Engineer: The target is an MmcQ/YjbR family DNA-binding protein from Actinomycetes: MASPDDVRTVALGLPEVDEKPHFGMPAFRVADKGFASVTKDHRRLFLHLDVADIEAELVHGDCQRLTRGATLIGLDADLMALDAERLQRLLLAAWRHRAPKKVLGRYES

The starting minibinder is: SEEEEDEAYAREYMEEAARDLKKTIEVYSKKMKNAGSEEERRKYIMEFLKFMIPFTIEIMMFMAYMAEAKAEREARKAKKQ

Structure prediction before any mutation:
């Protein structure tokens, strides 16, 4: 299933992404905004996503909401439950959610 | 520069944390104001405190992390001079 190296490879392949460790966790940002991180035990993937993407993914029953207080931030997913296609899709969605409009304009899908 | 990148990251992080805190305060203020009983109001107060404690620790740890990163940059500059 997915590994921290898989997350790193996919995330760094996206435009304007760099890796900046956050409390020792592998963490990825587009421009100055974080969009993905891996917990220190390398088991969980935290993703910043819009509400529509979060709700669509929760239907699968193998992930949970990521919140800070009353704010719904994104998704907390088990890396062991992610195959390569699902990982790529979720990381792209998180990147699109956080990327500045200028960066999105250069990345046309 | 590395210093400019770290400062921009820290600013964005703290601004998002402040917005999340503000929203959480607004939500719990409304819940406490609209509570139908003293027991329900106390429940919301406790829930808010349970959020505030780890939130405060998170902010303090982030500030320490950024201070350590700055100290390391300063030490590297001092060795070059």
């Amino acid at each position: 299933m997915a590994s921290p190296d898989d997350v790193r490879t996919v995330a760094l392949g996206l435009p304007e992404v760099d890796e900046k460790p956050h409390f020792g966790m592998p963490a990825f940002r587009v421009a100055d905004k974080g969009f993905a991180s891996v917990t220190k035990d390398h088991r969980r993937l935290f993703l910043h996503l819009d509400v529509a993407d979060i709700e669509a993914e929760l239907v699968h029953g193998d992930c949970q909401r990521l919140t800070r207080g009353a704010t719904l931030i994104g998704l907390d997913a088990d890396l062991m439950a992610l195959d390569a296609e699902r990982l790529q899709r979720l990381l792209l969605a998180a990147w699109r959610h956080r990327a500045p409009k200028k960066v999105l304009g250069r990345y046309e899908s | 520069s590395e210093e400019e990148e770290d400062e921009a990251y820290a600013r964005e992080y703290m601004e998002e944390a402040a917005r999340d805190l503000k929203k959480t305060i607004e939500v719990y203020s409304k819940k406490m104001k609209n509570a139908g009983s003293e027991e329900e109001r106390r429940k919301y107060i406790m829930e808010f405190l349970k959020f505030m404690i780890p939130f405060t620790i998170e902010i303090m740890m982030f500030m320490a992390y950024m201070a350590e990163a700055k100290a390391e940059r300063e030490a590297r500059k001092a060795k070059k001079q």

Analyst: All structures and outcomes here are computed predictions, not measurements.

Engineer: Do the binder substitutions Asp6→Tyr and Thr24→Asn strengthen or weaken the predicted complex?

Analyst: They do neither, so the starting design remains the incumbent. Position 6 trades a salt bridge with target Lys20 for a hydrogen bond to target Lys102. Asn24 keeps threonine's hydrogen bond to the target's Ala70 backbone and adds one to Thr71, but leaves Gly69. The binder shifts, and the gains and losses may cancel.

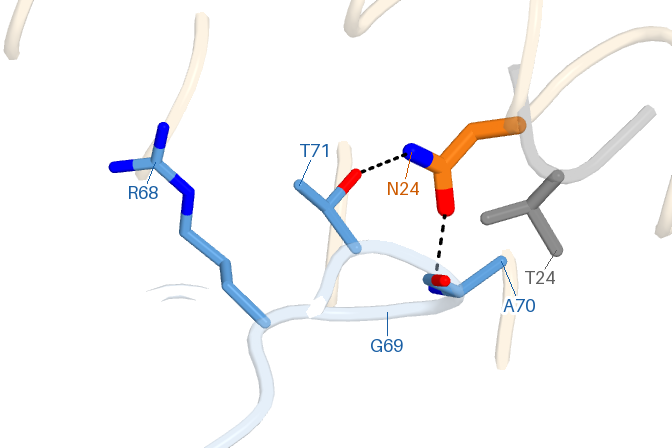
Thr24→Asn beside target Arg68 to Thr71, with the old side chain gray, the new one orange and target residues blue. The close-ups each come from a single predicted structure, whose polar contacts are dashed; the discussion ignores those that don't recur across predictions.

Engineer: Claim: the variant with Asp6→Glu and Tyr65→Asn is a better predicted binder than the incumbent. Agree or disagree?

Analyst: Disagree; it is predicted to bind far worse. In the incumbent, Asp6 pairs with target Lys20, and Tyr65 hydrogen-bonds to the backbone of target Pro21. Asparagine may be too short to reach, but the variant has no reliable placement, and either substitution could be responsible.

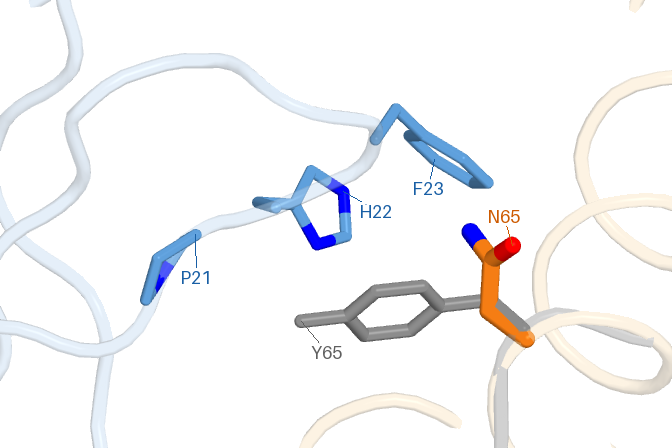
Tyr65→Asn overlaid on the incumbent's pose, near target Pro21, His22 and Phe23.

Engineer: Are Ala17→Ile and Lys30→Glu likely to hurt the modelled interaction?

Analyst: No, they are predicted to help, and both carry forward. Ala17 only grazes target Arg68, whereas isoleucine rests against it, plausibly covering the arginine's hydrocarbon stem. Position 30 has no lasting contact either way, though its charge reversal could contribute from a distance.

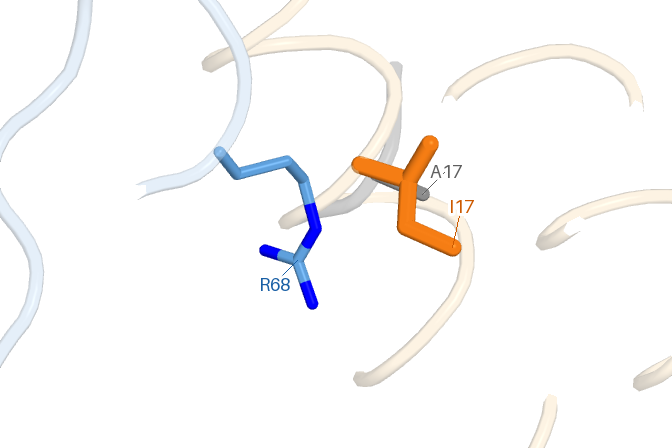
Ala17→Ile beside target Arg68.

Engineer: How does the variant with Ala8→Leu, Glu16→Lys and Asp20→Asn compare with the incumbent in predicted affinity?

Analyst: It falls far short, with no dependable pose. The incumbent's Glu16 and Asp20 form salt bridges with target Arg98 and Arg68, respectively, while its Ala8 just brushes target Asp32. Reversing one charge and neutralizing the other probably spoils the match to those arginines.

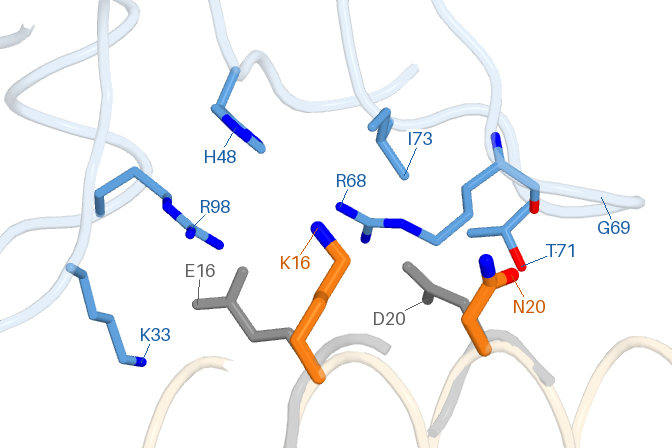
Asp20→Asn and Glu16→Lys overlaid on the incumbent's pose, near target Arg68, Thr71 and Arg98.

Engineer: Is the target expected to be bound less tightly after Glu12→Gln, Lys23→Tyr and Pro54→Glu?

Analyst: No, the prediction is tighter binding, and all three join the incumbent. Lys23 hardly reaches target Thr71, but the broad tyrosine ring lies against both it and Ala70. Gln12 stays on target Lys33 and leaves target Asp32, perhaps easing repulsion between acids. Position 54 makes no stable contact, though replacing proline may steady the binder's second helix. Their contributions cannot be separated.

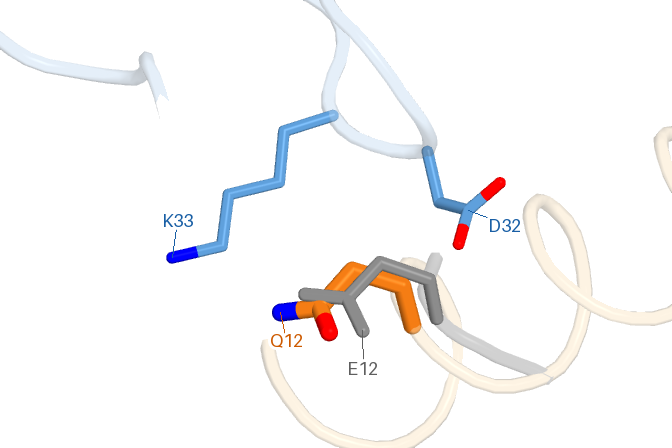
Glu12→Gln beside target Asp32 and Lys33.

Engineer: Suppose Ala67→Glu and Ala69→Ile were present. Would this become a poorer predicted binder?

Analyst: No, it is predicted to be about as good, and the incumbent stays. Neither of these second-helix positions engages the target consistently, before or after, which may explain the tolerance.

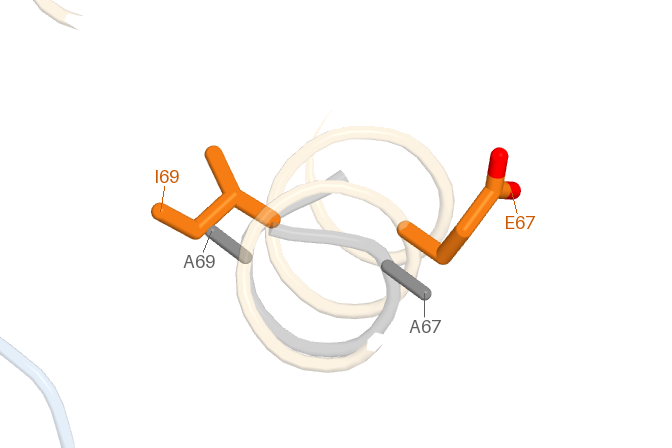
Ala67→Glu and Ala69→Ile, with no target residue close enough to draw.

Engineer: Do Ala8→Met and Phe51→Trp strengthen or weaken the modelled complex?

Analyst: They weaken it greatly in the prediction. Position 8 still only skims target Asp32. Phe51 contacts target Arg68 and Gly69, but tryptophan keeps only Gly69, and binder Glu58 loses its salt bridge to that arginine. The larger ring may disturb this patch, although it is not tested alone.

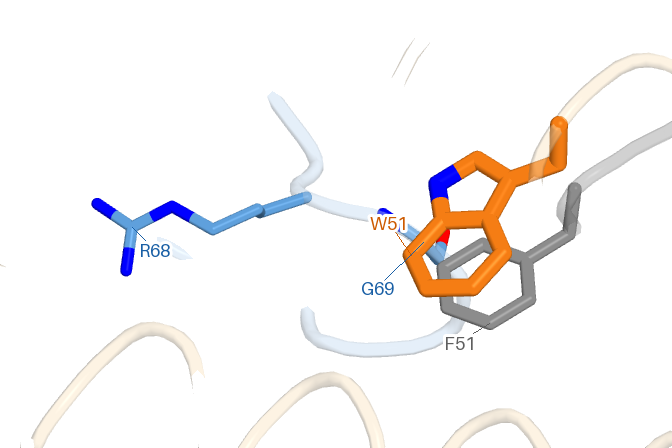
Phe51→Trp beside target Arg68 and Gly69.

Engineer: Claim: Lys77→Arg with Lys79→Ala improves predicted binding. Agree or disagree?

Analyst: Disagree; it comes out about equal, so neither is kept. Both sit near the binder's C-terminus, where old and new side chains alike form no persistent target contact.

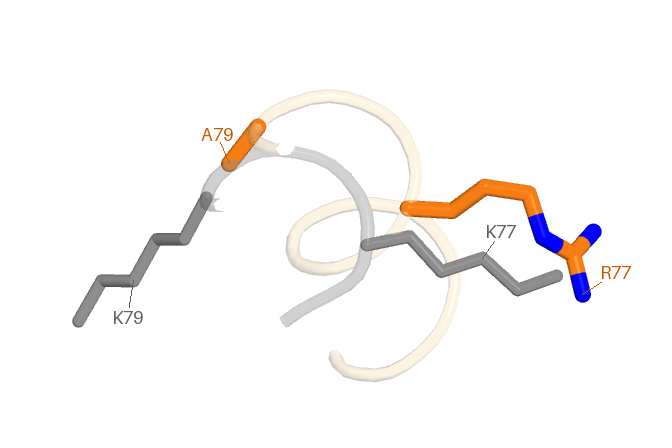
Lys77→Arg and Lys79→Ala, with no target residue near enough to show.

Engineer: Are Glu5→Asn and Ile17→Trp expected to hurt the interaction?

Analyst: No, they are expected to help, and this variant becomes the incumbent. Glu5 bridges to target Lys20 but lies near target Asp18. Neutral Asn5, just brushing target Arg29, may relieve that repulsion, while binder Glu2 takes over the bridge. Trp17 touches target Arg68 less than isoleucine does, so its own contacts do not explain the gain. Binder Phe55 now meets target Arg68 and Gly69, while binder Phe51 leaves the arginine.

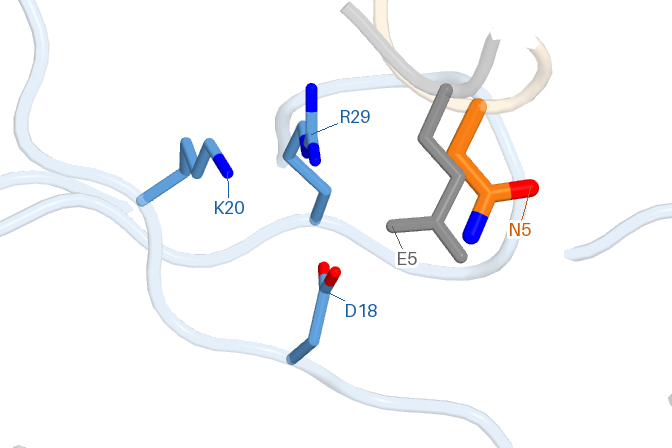
Glu5→Asn among target Asp18, Lys20 and Arg29.

Engineer: How does predicted affinity compare with the incumbent's after Asp20→His, Phe55→Asp and Glu58→Arg?

Analyst: It falls far below. All three original side chains contact target Arg68, the two acids through salt bridges. No trustworthy pose emerges, but removing those partners and placing a positive charge nearby probably dismantles the arginine's site.

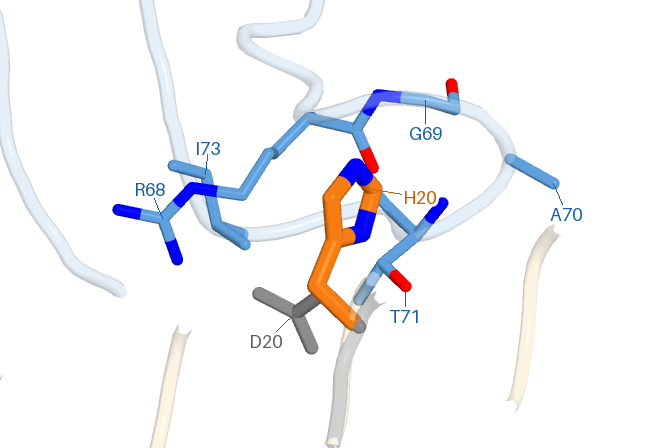
Asp20→His overlaid on the incumbent's pose, near target Arg68, Thr71 and Ile73.

Engineer: Is modelled binding less tight after Glu16→Trp and Glu58→Asp?

Analyst: Yes, much less tight, and the binder cannot be placed with confidence. Tryptophan cannot replace Glu16's salt bridge to target Arg98. Aspartate keeps Glu58's charge but may be too short to reach target Arg68. Either could account for the drop.

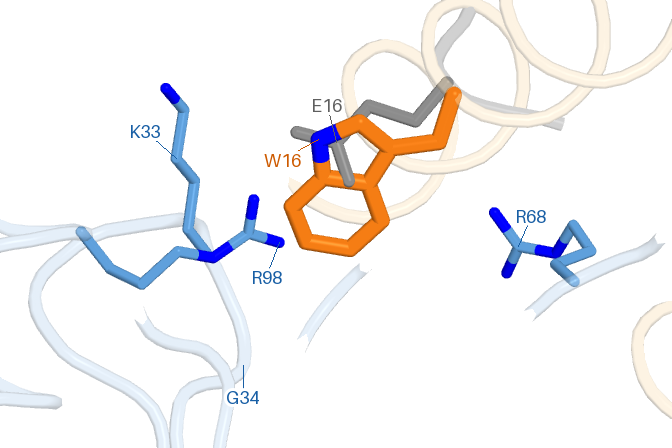
Glu16→Trp overlaid on the incumbent's pose, near target Lys33, Arg68 and Arg98.

Engineer: Suppose the binder carried Tyr13→Glu and Trp17→Ile. Would predicted binding be poorer?

Analyst: Yes, far poorer. Tyr13 leans on target His22, whereas glutamate only grazes target Gly34 and Arg98. Ile17 regains its contact with target Arg68, but binder Phe55 loses that arginine and target Gly69. Losing the aromatic contact plausibly matters, though the reversion may share the blame.

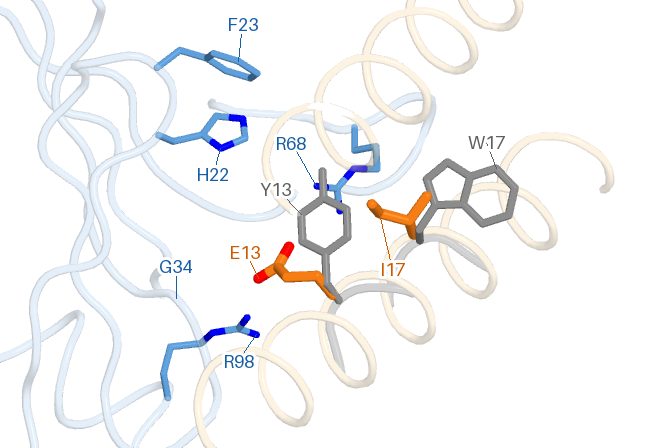
Tyr13→Glu and Trp17→Ile near target His22, Gly34, Arg68 and Arg98.

Engineer: Does Trp17→Ile with Tyr65→Met strengthen or weaken the computed complex?

Analyst: It is predicted to weaken it sharply. Ile17 again meets target Arg68, but the binder adopts a different pose. Tyr65 spans the target's Pro21, His22 and Phe23 and hydrogen-bonds to that loop's backbone. Methionine, lacking both ring and hydroxyl, keeps only Phe23, which suggests a lost anchor.

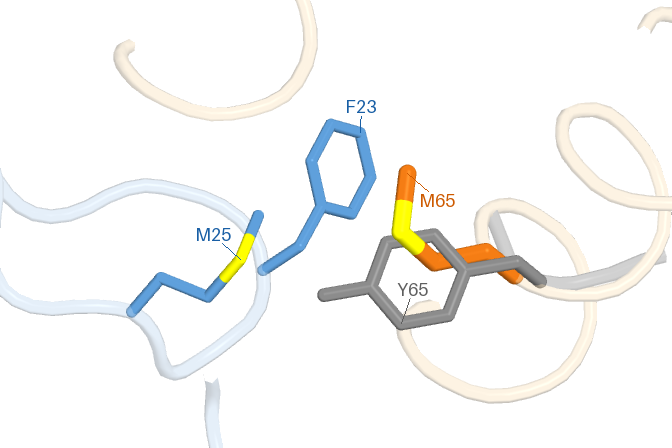
Tyr65→Met near target Phe23 and Met25, with the old binder overlaid on the new pose.

Engineer: Claim: Asn5→Asp with Tyr9→Arg makes a better predicted binder. Agree or disagree?

Analyst: Disagree; predicted binding is far worse, with no reliable pose. Tyr9 hydrogen-bonds to target His22 and rests on target Arg29, which an incoming arginine might repel. Asn5 makes little contact, but an acid there could revive the repulsion with target Asp18.

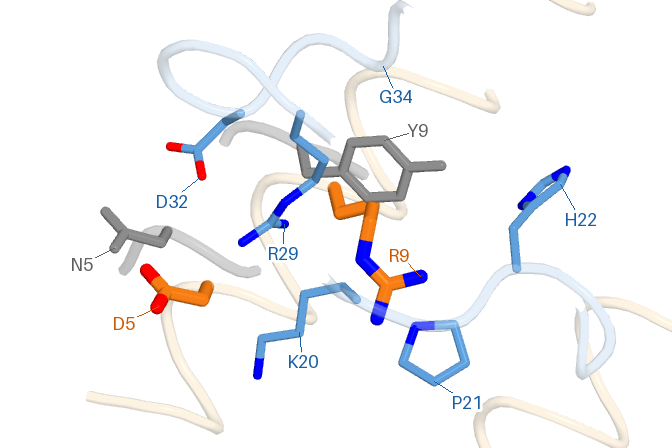
Tyr9→Arg and Asn5→Asp near target Lys20, His22 and Arg29.

Engineer: Are Gln12→Asp and Glu58→Tyr likely to hurt the predicted interaction?

Analyst: Yes, they are expected to hurt it badly. Where Gln12 simply rests on target Lys33, aspartate forms a salt bridge, but also brings negative charge near target Asp32. Tyr58 gives up the bridge to target Arg68 for contacts with target His22 and Phe23, and binder Phe55 disengages. The new contacts apparently cannot compensate.

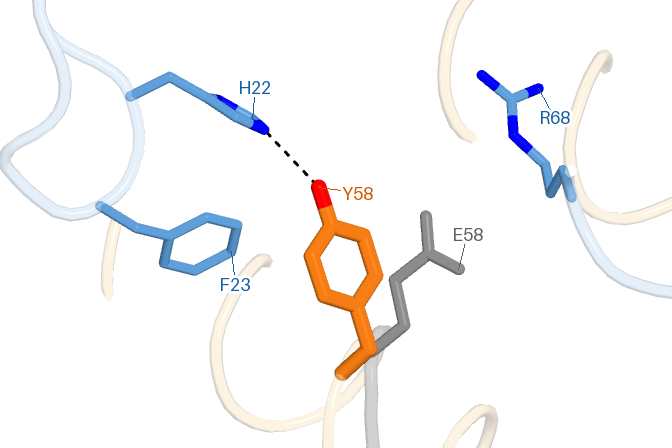
Glu58→Tyr among target His22, Phe23 and Arg68.

Engineer: How does the variant with Asn5→Glu, Glu15→Arg and Tyr65→Met compare in computed affinity?

Analyst: It falls far short of the incumbent. Glu5 recovers its bridge to target Lys20, but the pose shifts and binder Glu2 and Asp6 lose their salt bridges. Position 15 has no regular contact in either form. Met65 again holds only target Phe23, consistent with a preference for tyrosine, although no variant isolates it.

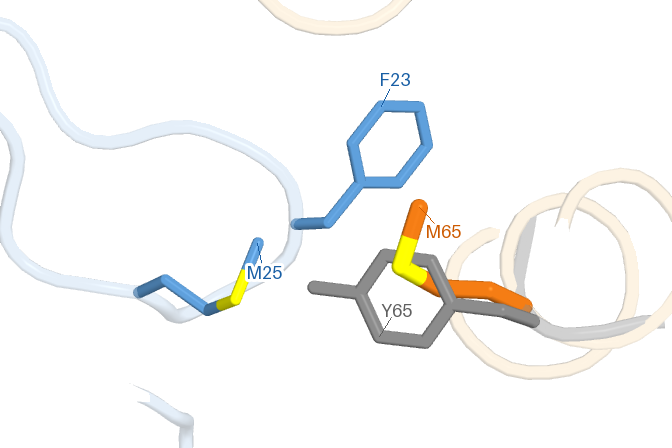
Tyr65→Met beside target Phe23 and Met25, with the old binder superposed on the new pose.

Engineer: Which design is best overall?

Analyst: The incumbent carrying Glu5→Asn, Glu12→Gln, Ala17→Trp, Lys23→Tyr, Lys30→Glu and Pro54→Glu. It is predicted to bind far better than the start, with a confidently modelled interface. Its sequence is: SEEENDEAYARQYMEEWARDLKYTIEVYSEKMKNAGSEEERRKYIMEFLKFMIEFTIEIMMFMAYMAEAKAEREARKAKKQ

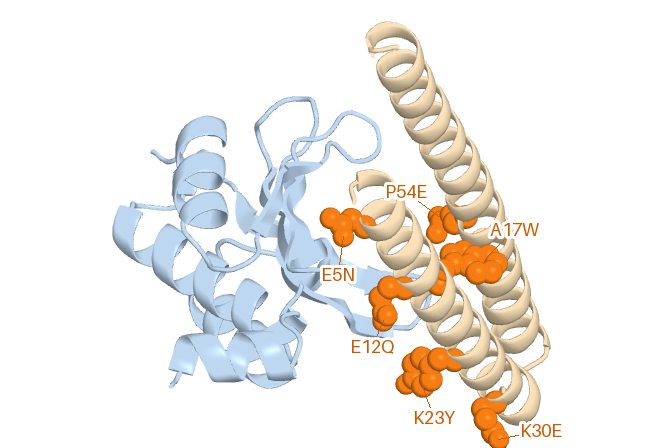
The final complex, with the target pale blue, the binder pale orange and side chains that differ from the start as orange spheres.

Engineer: What does this target want from a binder?

Analyst: The predictions favor acids facing the target's basic residues: binder Glu2 and Asp6 at Lys20, Asp6 also at Arg29, Glu16 at Arg98, and Asp20 and Glu58 at Arg68. Neutral amides appear to suit binder positions 5 and 12, near target acids.

They also favor aromatic cover for two target loops. Binder Tyr9, Tyr13, Phe62 and Tyr65, helped by Met61, meet the Pro21 to Phe23 loop, while binder Tyr23, Phe51 and Phe55, with Thr24 and Val27, line the Arg68 to Thr71 turn.

Because substitutions come in groups, each preference is an inference. Still, the predictions argue against removing the acids at binder positions 16, 20 and 58, shortening Glu58, enlarging Phe51, or replacing the tyrosines at 9, 13 and 65 with nonaromatic side chains.